Redesigning an antibody Fv against the sulfur carrier protein ThiS

The starting design was an antibody Fv, made of a heavy chain (HC) and a light chain (LC) variable domain, set against ThiS from an unclassified Flavobacterium. All structures and outcomes described here were computed, and none was measured experimentally.

Target: MTSMVPFLGQLVAIPKVEPRFNTALNQLNSKGMELKINNQNKHFASSNLTVQALLDLEIPEKQNGIAIAINDTVIPKSNWNSHPLKETDTVLIISATQGG

Starting design: VH: EVQLVQSGAEVKKPGESLKISCKGSGYTFTNDWISWVRQMPGKGLEWMGFIILNIGFTNYAPSFQGQVTISADKSISTAYLQWSSLKASDTAMYYCARLNLKGDYFALDSWGQGTLVTVSS VL: DIQMTQSPSSLSASVGDRVTITCRASQSIDKELAWYQQKPGKAPKLLIYAADNLESGVPSRFSGSGSGTDFTLTISSLQPEDFATYYCQQHDDFPFTFGQGTKVEIK

In silico complex, binder last:
């Protein structure tokens, strides 16, 4: 979204525009990351996520008894900290069922 | 109670295809993770991978990736293990087992009776 | 892959003996460990989950202990029906590897 300057077509460089409006424009124009997680699109402010960083956001408490797959490939826990995520990735987070 | 019933023993020749089954009963099979475990004659247990029945998602141990196909038909509560071209080294007992959480920890808490597959000329 | 090493590979013992089997992981697996019993011609059976929790219906003479890399299965007083092969398995990371097994035989 370009800066709406209803006065005279002046450029975004006009510092008299309210700072909150400029911040909102920067956030609307900034690259975050959109990921498909369990068939739902989600937006993240960071464009640089690893599998571990994603899991810390999505499952902040206990990460036992789960599997995470990126594009149908399970990522071993030993690789969670080093596996980068891309916007084209499909993420599946699966929890095992409690026994009896 | 949970029961896993496997298909019967198979005697095959190298190069033939085979699909063996593991049918669950006694509860809803919807979110269950079914693992396959190989035991070659006189050897120990080897974990091959799993399938989540209701969504068909599979995972393979690296040594079995590309060697077998794990699949399911959730409408009949059945998991499958399949070879497109059997080798003599595929001769083994094959178990299916339910991978569940006990408390917060995984365990194979229910096992099928096993399917003996013999591959010989 | 996480390697699981059992000791001993086999042992001979008499009824009434105290039997100890160890399992070592190649890296810390916390308490993500289970023990199984397999009798000849039969499917394995879950004995212990989460390193030290006894599965329902398993006799109290079986116990597990350990955390991290070193784990022990103990049979306090061996019974005739306990002659079998015992396996540990880790569930910390895929693939969920087994130990090579410990065969317990009649002395």
């Amino acid at each position: 979204m370009t800066s709406m300057v209803p006065f005279l077509g002046q450029l975004v460089a006009i510092p008299k525009v309210e700072p909150r409006f400029n911040t909102a424009l920067n956030q609307l124009n900034s690259k975050g990351m959109e990921l498909k997680i369990n068939n739902q699109n989600k937006h993240f402010a960071s464009s640089n996520l690893t599998v571990q960083a994603l899991l810390d956001l999505e499952i902040p408490e206990k990460q036992n008894g789960i599997a995470i797959a990126i594009n149908d490939t399970v990522i071993p826990k030993s690789n969670w900290n080093s596996h980068p995520l891309k916007e084209t990735d499909t993420v599946l987070i699966i929890s095992a069922t409690q026994g009896g | 109670e949970v029961q896993l019933v496997q298909s019967g023993a198979e005697v095959k020749k190298p190069g033939e295809s085979l699909k063996i089954s593991c049918k669950g009963s006694g509860y809803t099979f919807t979110n269950d993770w079914i693992s396959w475990v190989r035991q070659m004659p006189g050897k120990g247990l080897e974990w091959m991978g799993f399938i989540i029945l209701n969504i068909g998602f599979t995972n393979y141990a690296p040594s079995f990736q590309g060697q077998v196909t794990i699949s399911a038909d959730k409408s009949i509560s059945t998991a499958y293990l399949q070879w497109s071209s059997l080798k003599a080294s595929d001769t083994a007992m094959y178990y299916c087992a339910r991978l569940n959480l006990k408390g917060d920890y995984f365990a194979l808490d229910s096992w099928g009776q096993g399917t003996l597959v013999t591959v010989s000329s | 892959d996480i390697q699981m090493t059992q000791s001993p590979s086999s042992l001979s013992a008499s009824v009434g003996d105290r039997v100890t089997i160890t399992c070592r992981a190649s890296q810390s697996i916390d308490k993500e460990l289970a023990w199984y019993q397999q009798k000849p011609g039969k499917a394995p059976k879950l004995l212990i989950y989460a390193a030290d929790n006894l599965e329902s219906g398993v006799p109290s003479r079986f116990s597990g202990s350990g955390s991290g890399t070193d784990f022990t299965l103990t049979i306090s007083s061996l019974q005739p029906e306990d002659f079998a092969t015992y396996y540990c398995q880790q569930h910390d990371d895929f693939p969920f590897t087994f130990g090579q097994g410990t065969k317990v035989e009649i002395k």

Numbering is sequential along each chain and follows no antibody scheme. Binder residues carry HC or LC, and unprefixed residues belong to ThiS.

The Fv sat across the target's strands and adjoining loops. HC W33 lay against A67 and I94 to A96, HC F57 covered A69, D72, V74, L92 and I94, and LC F94 met A67 and V74. In CDR-H3, HC L101 paired its backbone with the target's C-terminal tail, HC F106 rested on G65 and A96, and HC D104 formed a salt bridge with K62. LC E32 hydrogen-bonded to N64, while LC D92 and LC D93 engaged the helix at K77.

1. Once HC F57I/L101S/D104H was in the sequence, predicted affinity was much higher. The pose shifted: HC I57 kept only D72 of the phenylalanine's partners, and HC S101 gave up the backbone bonds to T97 and G99. HC H104 exchanged the K62 salt bridge for a backbone bond with G65, and HC F106 gained I66. A better fit along this loop may have outweighed the losses, although no substitution was tested alone. The mutant became the incumbent, the best design so far and the parent of the next mutant.

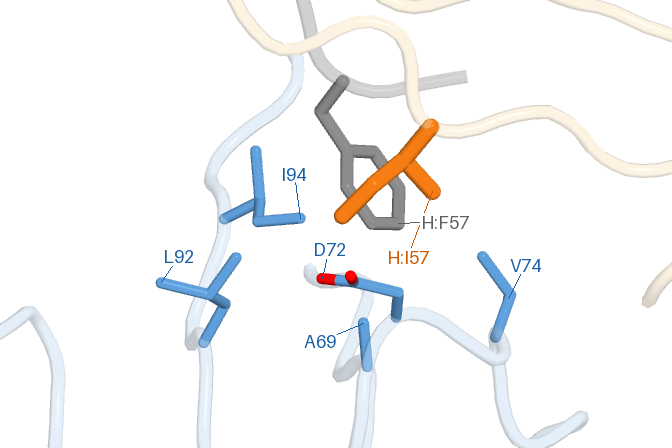
HC F57I is shown with target A69, D72, V74, L92 and I94, with the old side chain gray, the new one orange and target residues blue. The close-ups each come from a single predicted structure, whose polar contacts are dashed; the discussion ignores those that don't recur across predictions.

2. In the model, HC N31R/I57V/F106Y appeared to compromise binding severely. No reliable pose emerged, so the new contacts were unknown. HC N31 had lacked a steady partner and HC I57 had touched D72, while HC F106 had lain against G65, I66 and A96, where an added hydroxyl may have been hard to accommodate. The incumbent was retained.

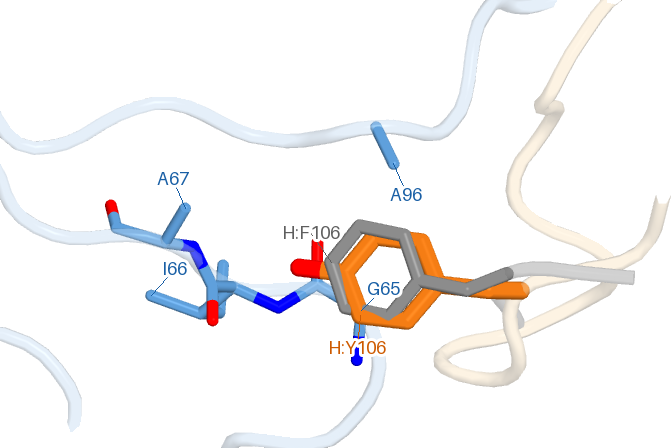
HC F106Y is laid onto the incumbent's pose beside target G65, I66, A67 and A96.

3. Swapping in HC F29W/HC N31F/LC D93Y was predicted to leave the Fv a much weaker binder. The mutant could not be placed with confidence and was dropped. Neither HC position had made steady contact, but LC D93 had hydrogen-bonded to the backbone of K77 and S78 and to the S78 side chain. Aspartate suits the exposed amides at the start of a helix, so its loss was a plausible cause.

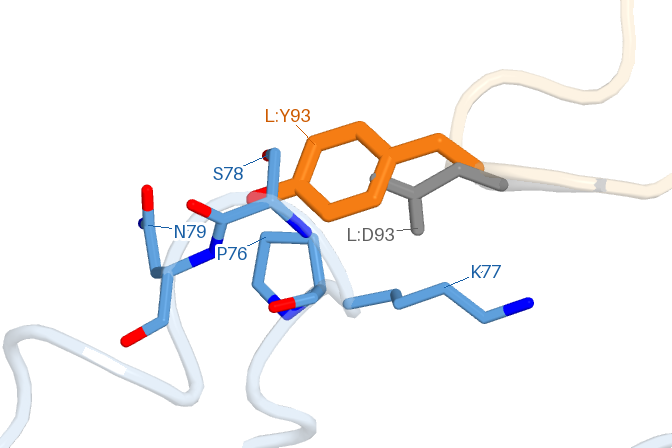
LC D93Y is laid onto the incumbent's pose beside target P76, K77, S78 and N79.

4. For the HC N100Y/HC F106M/LC D93S mutant, computed affinity declined sharply. Its pose was uncertain. HC N100 had only grazed A96 and T97, whereas the other substitutions removed both the ring lying on G65 and I66 and the carboxylate at the helix. Either loss could have mattered, and the incumbent stood.

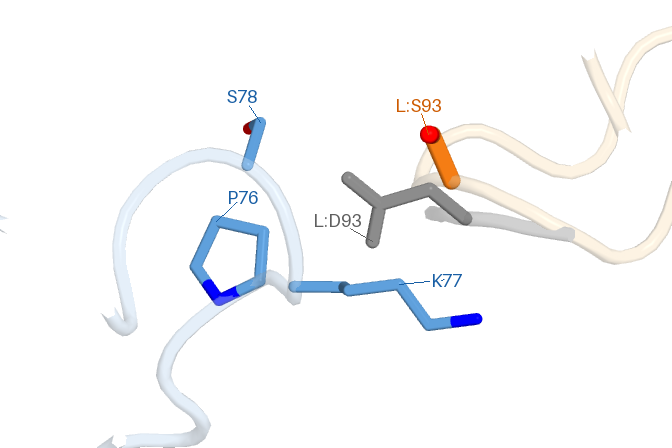
LC D93S is laid onto the incumbent's pose beside target P76, K77 and S78.

5. Once HC F50Y/HC F106Y/LC E32D was in place, expected affinity was far lower. No dependable pose was found, and the mutant was set aside. HC F50 had brushed V74, and LC E32 had hydrogen-bonded to N64, which a shorter aspartate might not reach. HC F106Y had now appeared in two poor mutants, which cast suspicion on the hydroxyl without isolating it.

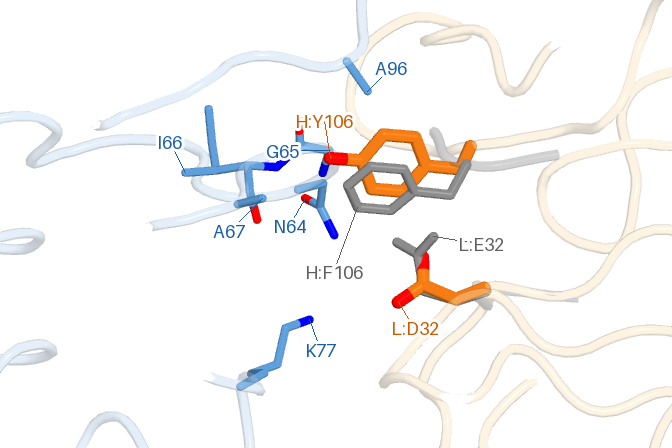
HC F106Y and LC E32D are laid onto the incumbent's pose near target N64, G65, I66, K77 and A96.

6. HC I55Y appeared to boost modelled binding. The isoleucine had scarcely reached L92 and I94, whereas the tyrosine packed against both, and HC S101 also gained contact with A96. The longer aromatic side chain probably covered this hydrophobic strand surface more fully. This single mutant became the incumbent.

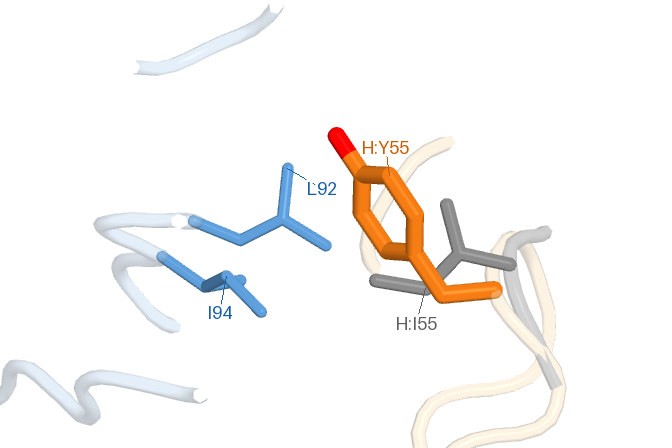
HC I55Y is shown with target L92 and I94.

7. Swapping in HC D32S/W33H left a weaker predicted binder, which was not kept. HC S32 lost a marginal contact with T97. HC H33 retained A96 and hydrogen-bonded to the S95 backbone, but lost the tryptophan's packing on A67 and I94. The new polar bond apparently did not repay the loss of hydrophobic cover.

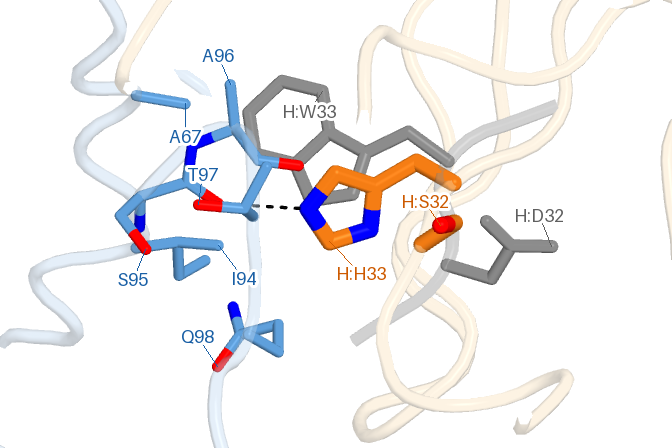
HC W33H and HC D32S are shown with target A67 and I94 to Q98.

8. For the HC F106W mutant, predicted affinity held about steady. Tryptophan lay against G65, I66 and A96, just as phenylalanine had. The site seemed to have room for a larger ring but offered it no new partner. The incumbent was unchanged.

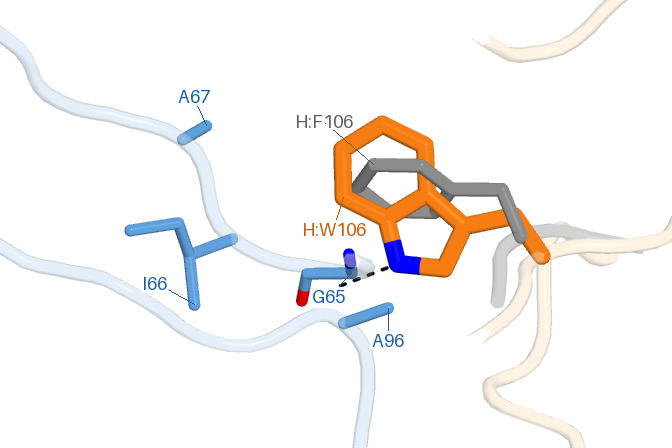
HC F106W is shown with target G65, I66, A67 and A96.

9. Once HC W33F/F106W was in the sequence, computed affinity was higher. HC F33 kept A67, I94 and A96 while releasing S95, HC W106 preserved the earlier contacts, and HC F50 settled onto V74. Because HC F106W alone had been neutral, the gain pointed to HC W33F, by itself or through the pairing. A compact nonpolar ring seemed to fit better than either bulky tryptophan or polar histidine. Both substitutions were carried forward.

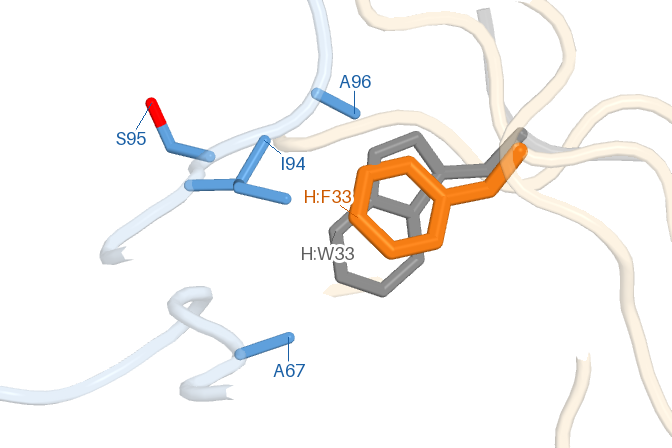
HC W33F is shown with target A67, I94, S95 and A96.

10. By prediction, HC I57F/T58I/H104D compromised binding badly. HC F57 regained A69, L92 and I94, but HC I58 lost a faint contact with V74, and HC F50 and HC N59 also came off that residue. HC D104 touched K62 without a salt bridge and lacked the backbone bond to G65. Broader packing by one side chain thus seemed a poor trade for the hold on V74 and G65. The incumbent remained.

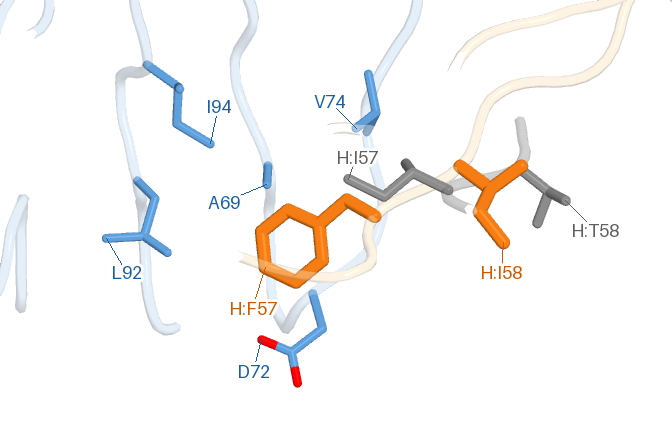
HC I57F and HC T58I are shown with target A69, D72, V74, L92 and I94.

11. Swapping in HC N31D/HC D32Y/LC N53R was predicted to make the Fv a stronger binder. HC N31 had by now come to contact I94 and S95, and HC D31 instead paired its backbone with T97. HC Y32 packed on A96 and T97, where the aspartate had made no steady contact. HC S101 and HC H104 added hydrogen bonds to G65 and N64, respectively. Since LC R53 had no steady partner, the CDR-H1 grip on the tail was the likelier explanation. The mutant became the incumbent.

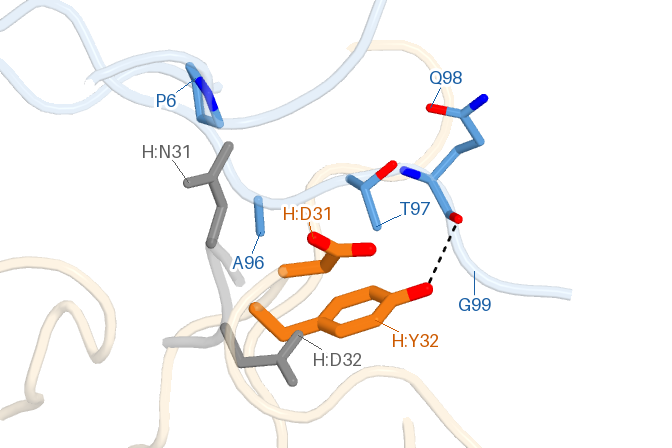
HC N31D and HC D32Y are shown near target A96 to G99, with the old binder laid onto the new pose.

12. For the HC G103D/LC K31E mutant, modelled affinity fell steeply. Neither position made steady contact with ThiS before or after. Elsewhere, HC W106 gained A67, but HC F33 lost S95, and HC H104 lost its K62 packing and its backbone bond to N64. The added negative charge may have disturbed the binder's loops indirectly, though the contacts did not establish a cause. The mutant was discarded.

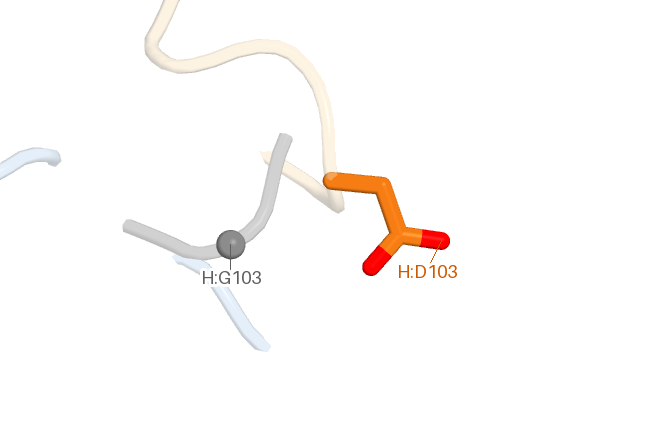
HC G103D is shown with no target residue close enough to be drawn.

13. Once HC Y32D/F33Y/I57A was introduced, predicted affinity was much lower. The pose shifted, HC D32 lost the tyrosine's contacts with A96 and T97, and HC Y33 left A67 and A96 while reaching Q10. HC A57 still touched D72, but HC Y55 lost I94. New backbone bonds from HC T58 and HC Y105 apparently could not replace the aromatic packing, and the incumbent was kept.

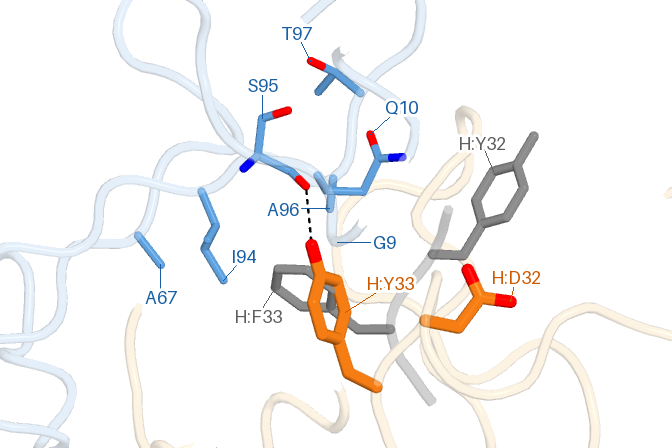
HC F33Y and HC Y32D are shown with target Q10, A67 and I94 to T97.

14. In the model, HC N54E/HC G103D/LC H91V appeared to strengthen binding. None of these positions held a steady target contact in either design, so direct contacts did not explain the gain. The result did show that HC G103D could be tolerated, suggesting that the decline in mutant 12 arose from LC K31E or from that particular combination. All three substitutions passed into the incumbent.

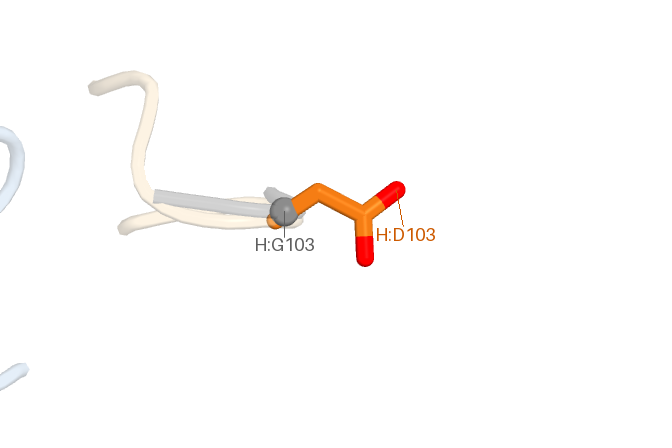
HC G103D is shown in this mutant, with no target residue near enough to appear.

15. Swapping in HC L99M/HC S101A/LC D93Q left a far weaker predicted binder. It had no trustworthy pose and was rejected. HC L99 had only skimmed A96, but HC S101 had hydrogen-bonded to the A96 backbone through a hydroxyl that alanine lacks. Glutamine, longer and uncharged, was also unlikely to reproduce the bonds from LC D93 to K77 and S78.

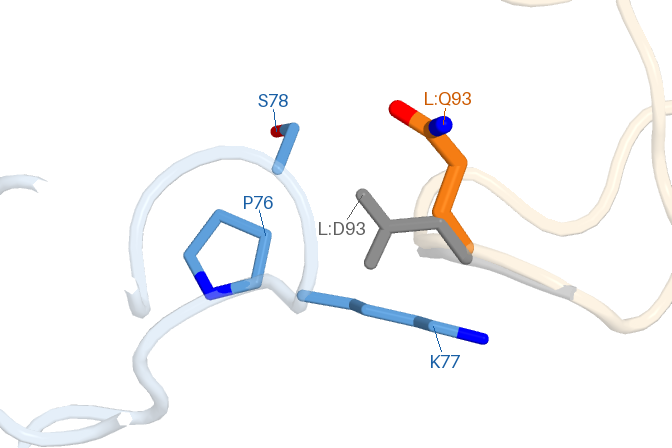
LC D93Q is laid onto the incumbent's pose beside target P76, K77 and S78.

16. For the HC D31E/F33L/S101G mutant, expected affinity declined. The pose shifted, and HC E31 merely brushed T2 to V5, where the aspartate had held T97 to G99. HC L33 lost the ring's contacts with A67 and I94 to A96, and HC G101 lost the serine's hydrogen bonds to A96. HC Y32 also moved from the tail to M4. Together the substitutions seemed to loosen the hold on the C-terminal segment, and the incumbent stood.

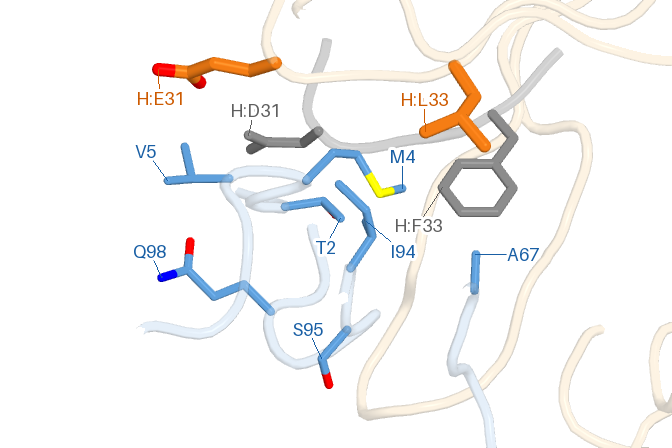
HC D31E and HC F33L are shown with target T2, M4, V5, A67, I94, S95 and Q98.

The best design overall was mutant 14, which carried HC N31D/D32Y/W33F/N54E/I55Y/F57I/L101S/G103D/D104H/F106W and LC N53R/H91V. It was predicted to bind far better than the starting design, and its interface was modelled with confidence.

Final design: VH: EVQLVQSGAEVKKPGESLKISCKGSGYTFTDYFISWVRQMPGKGLEWMGFIILEYGITNYAPSFQGQVTISADKSISTAYLQWSSLKASDTAMYYCARLNSKDHYWALDSWGQGTLVTVSS VL: DIQMTQSPSSLSASVGDRVTITCRASQSIDKELAWYQQKPGKAPKLLIYAADRLESGVPSRFSGSGSGTDFTLTISSLQPEDFATYYCQQVDDFPFTFGQGTKVEIK

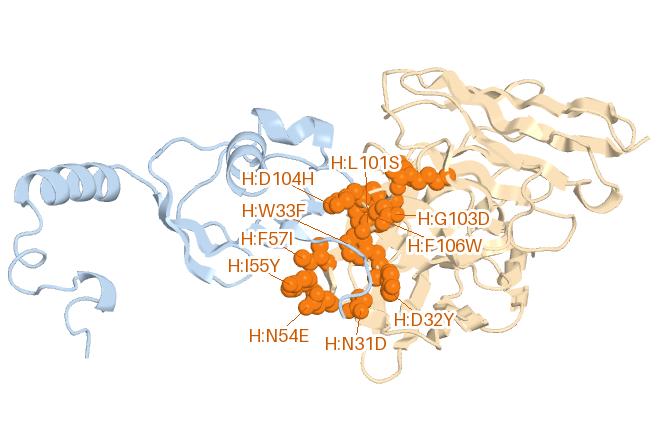
The final complex is shown with the target pale blue, the binder pale orange and the side chains that differ from the start as orange spheres.

Taken together, the predictions favored aromatic cover for the hydrophobic face of ThiS: phenylalanine at HC 33 over A67 and I94, tyrosine at HC 55 over L92 and I94, and phenylalanine or tryptophan at HC 106 against G65, I66 and A96. HC F50, HC N59 and LC F94 covered V74 in the best design, with isoleucine at HC 57 beside D72.

Around that core, the predictions favored residues that engaged exposed target backbone, although these were tested only in combinations. HC D31 and HC Y32 held the tail, the small hydroxyl of HC S101 met A96, and HC H104 bonded to N64 and G65. Acidic LC residues completed the rim, with LC E32 at N64, LC D92 at K77 and LC D93 at the start of the helix.

The predictions argued against histidine, tyrosine or leucine at HC 33, tyrosine at HC 106, restoring HC F57 together with HC D104, and replacing LC D93. None of these was isolated, but every mutant lacking that LC aspartate also lacked a reliable pose. The favored binder paired well-fitted rings on the strands with hydrogen bonds to the loop, helix and tail around them.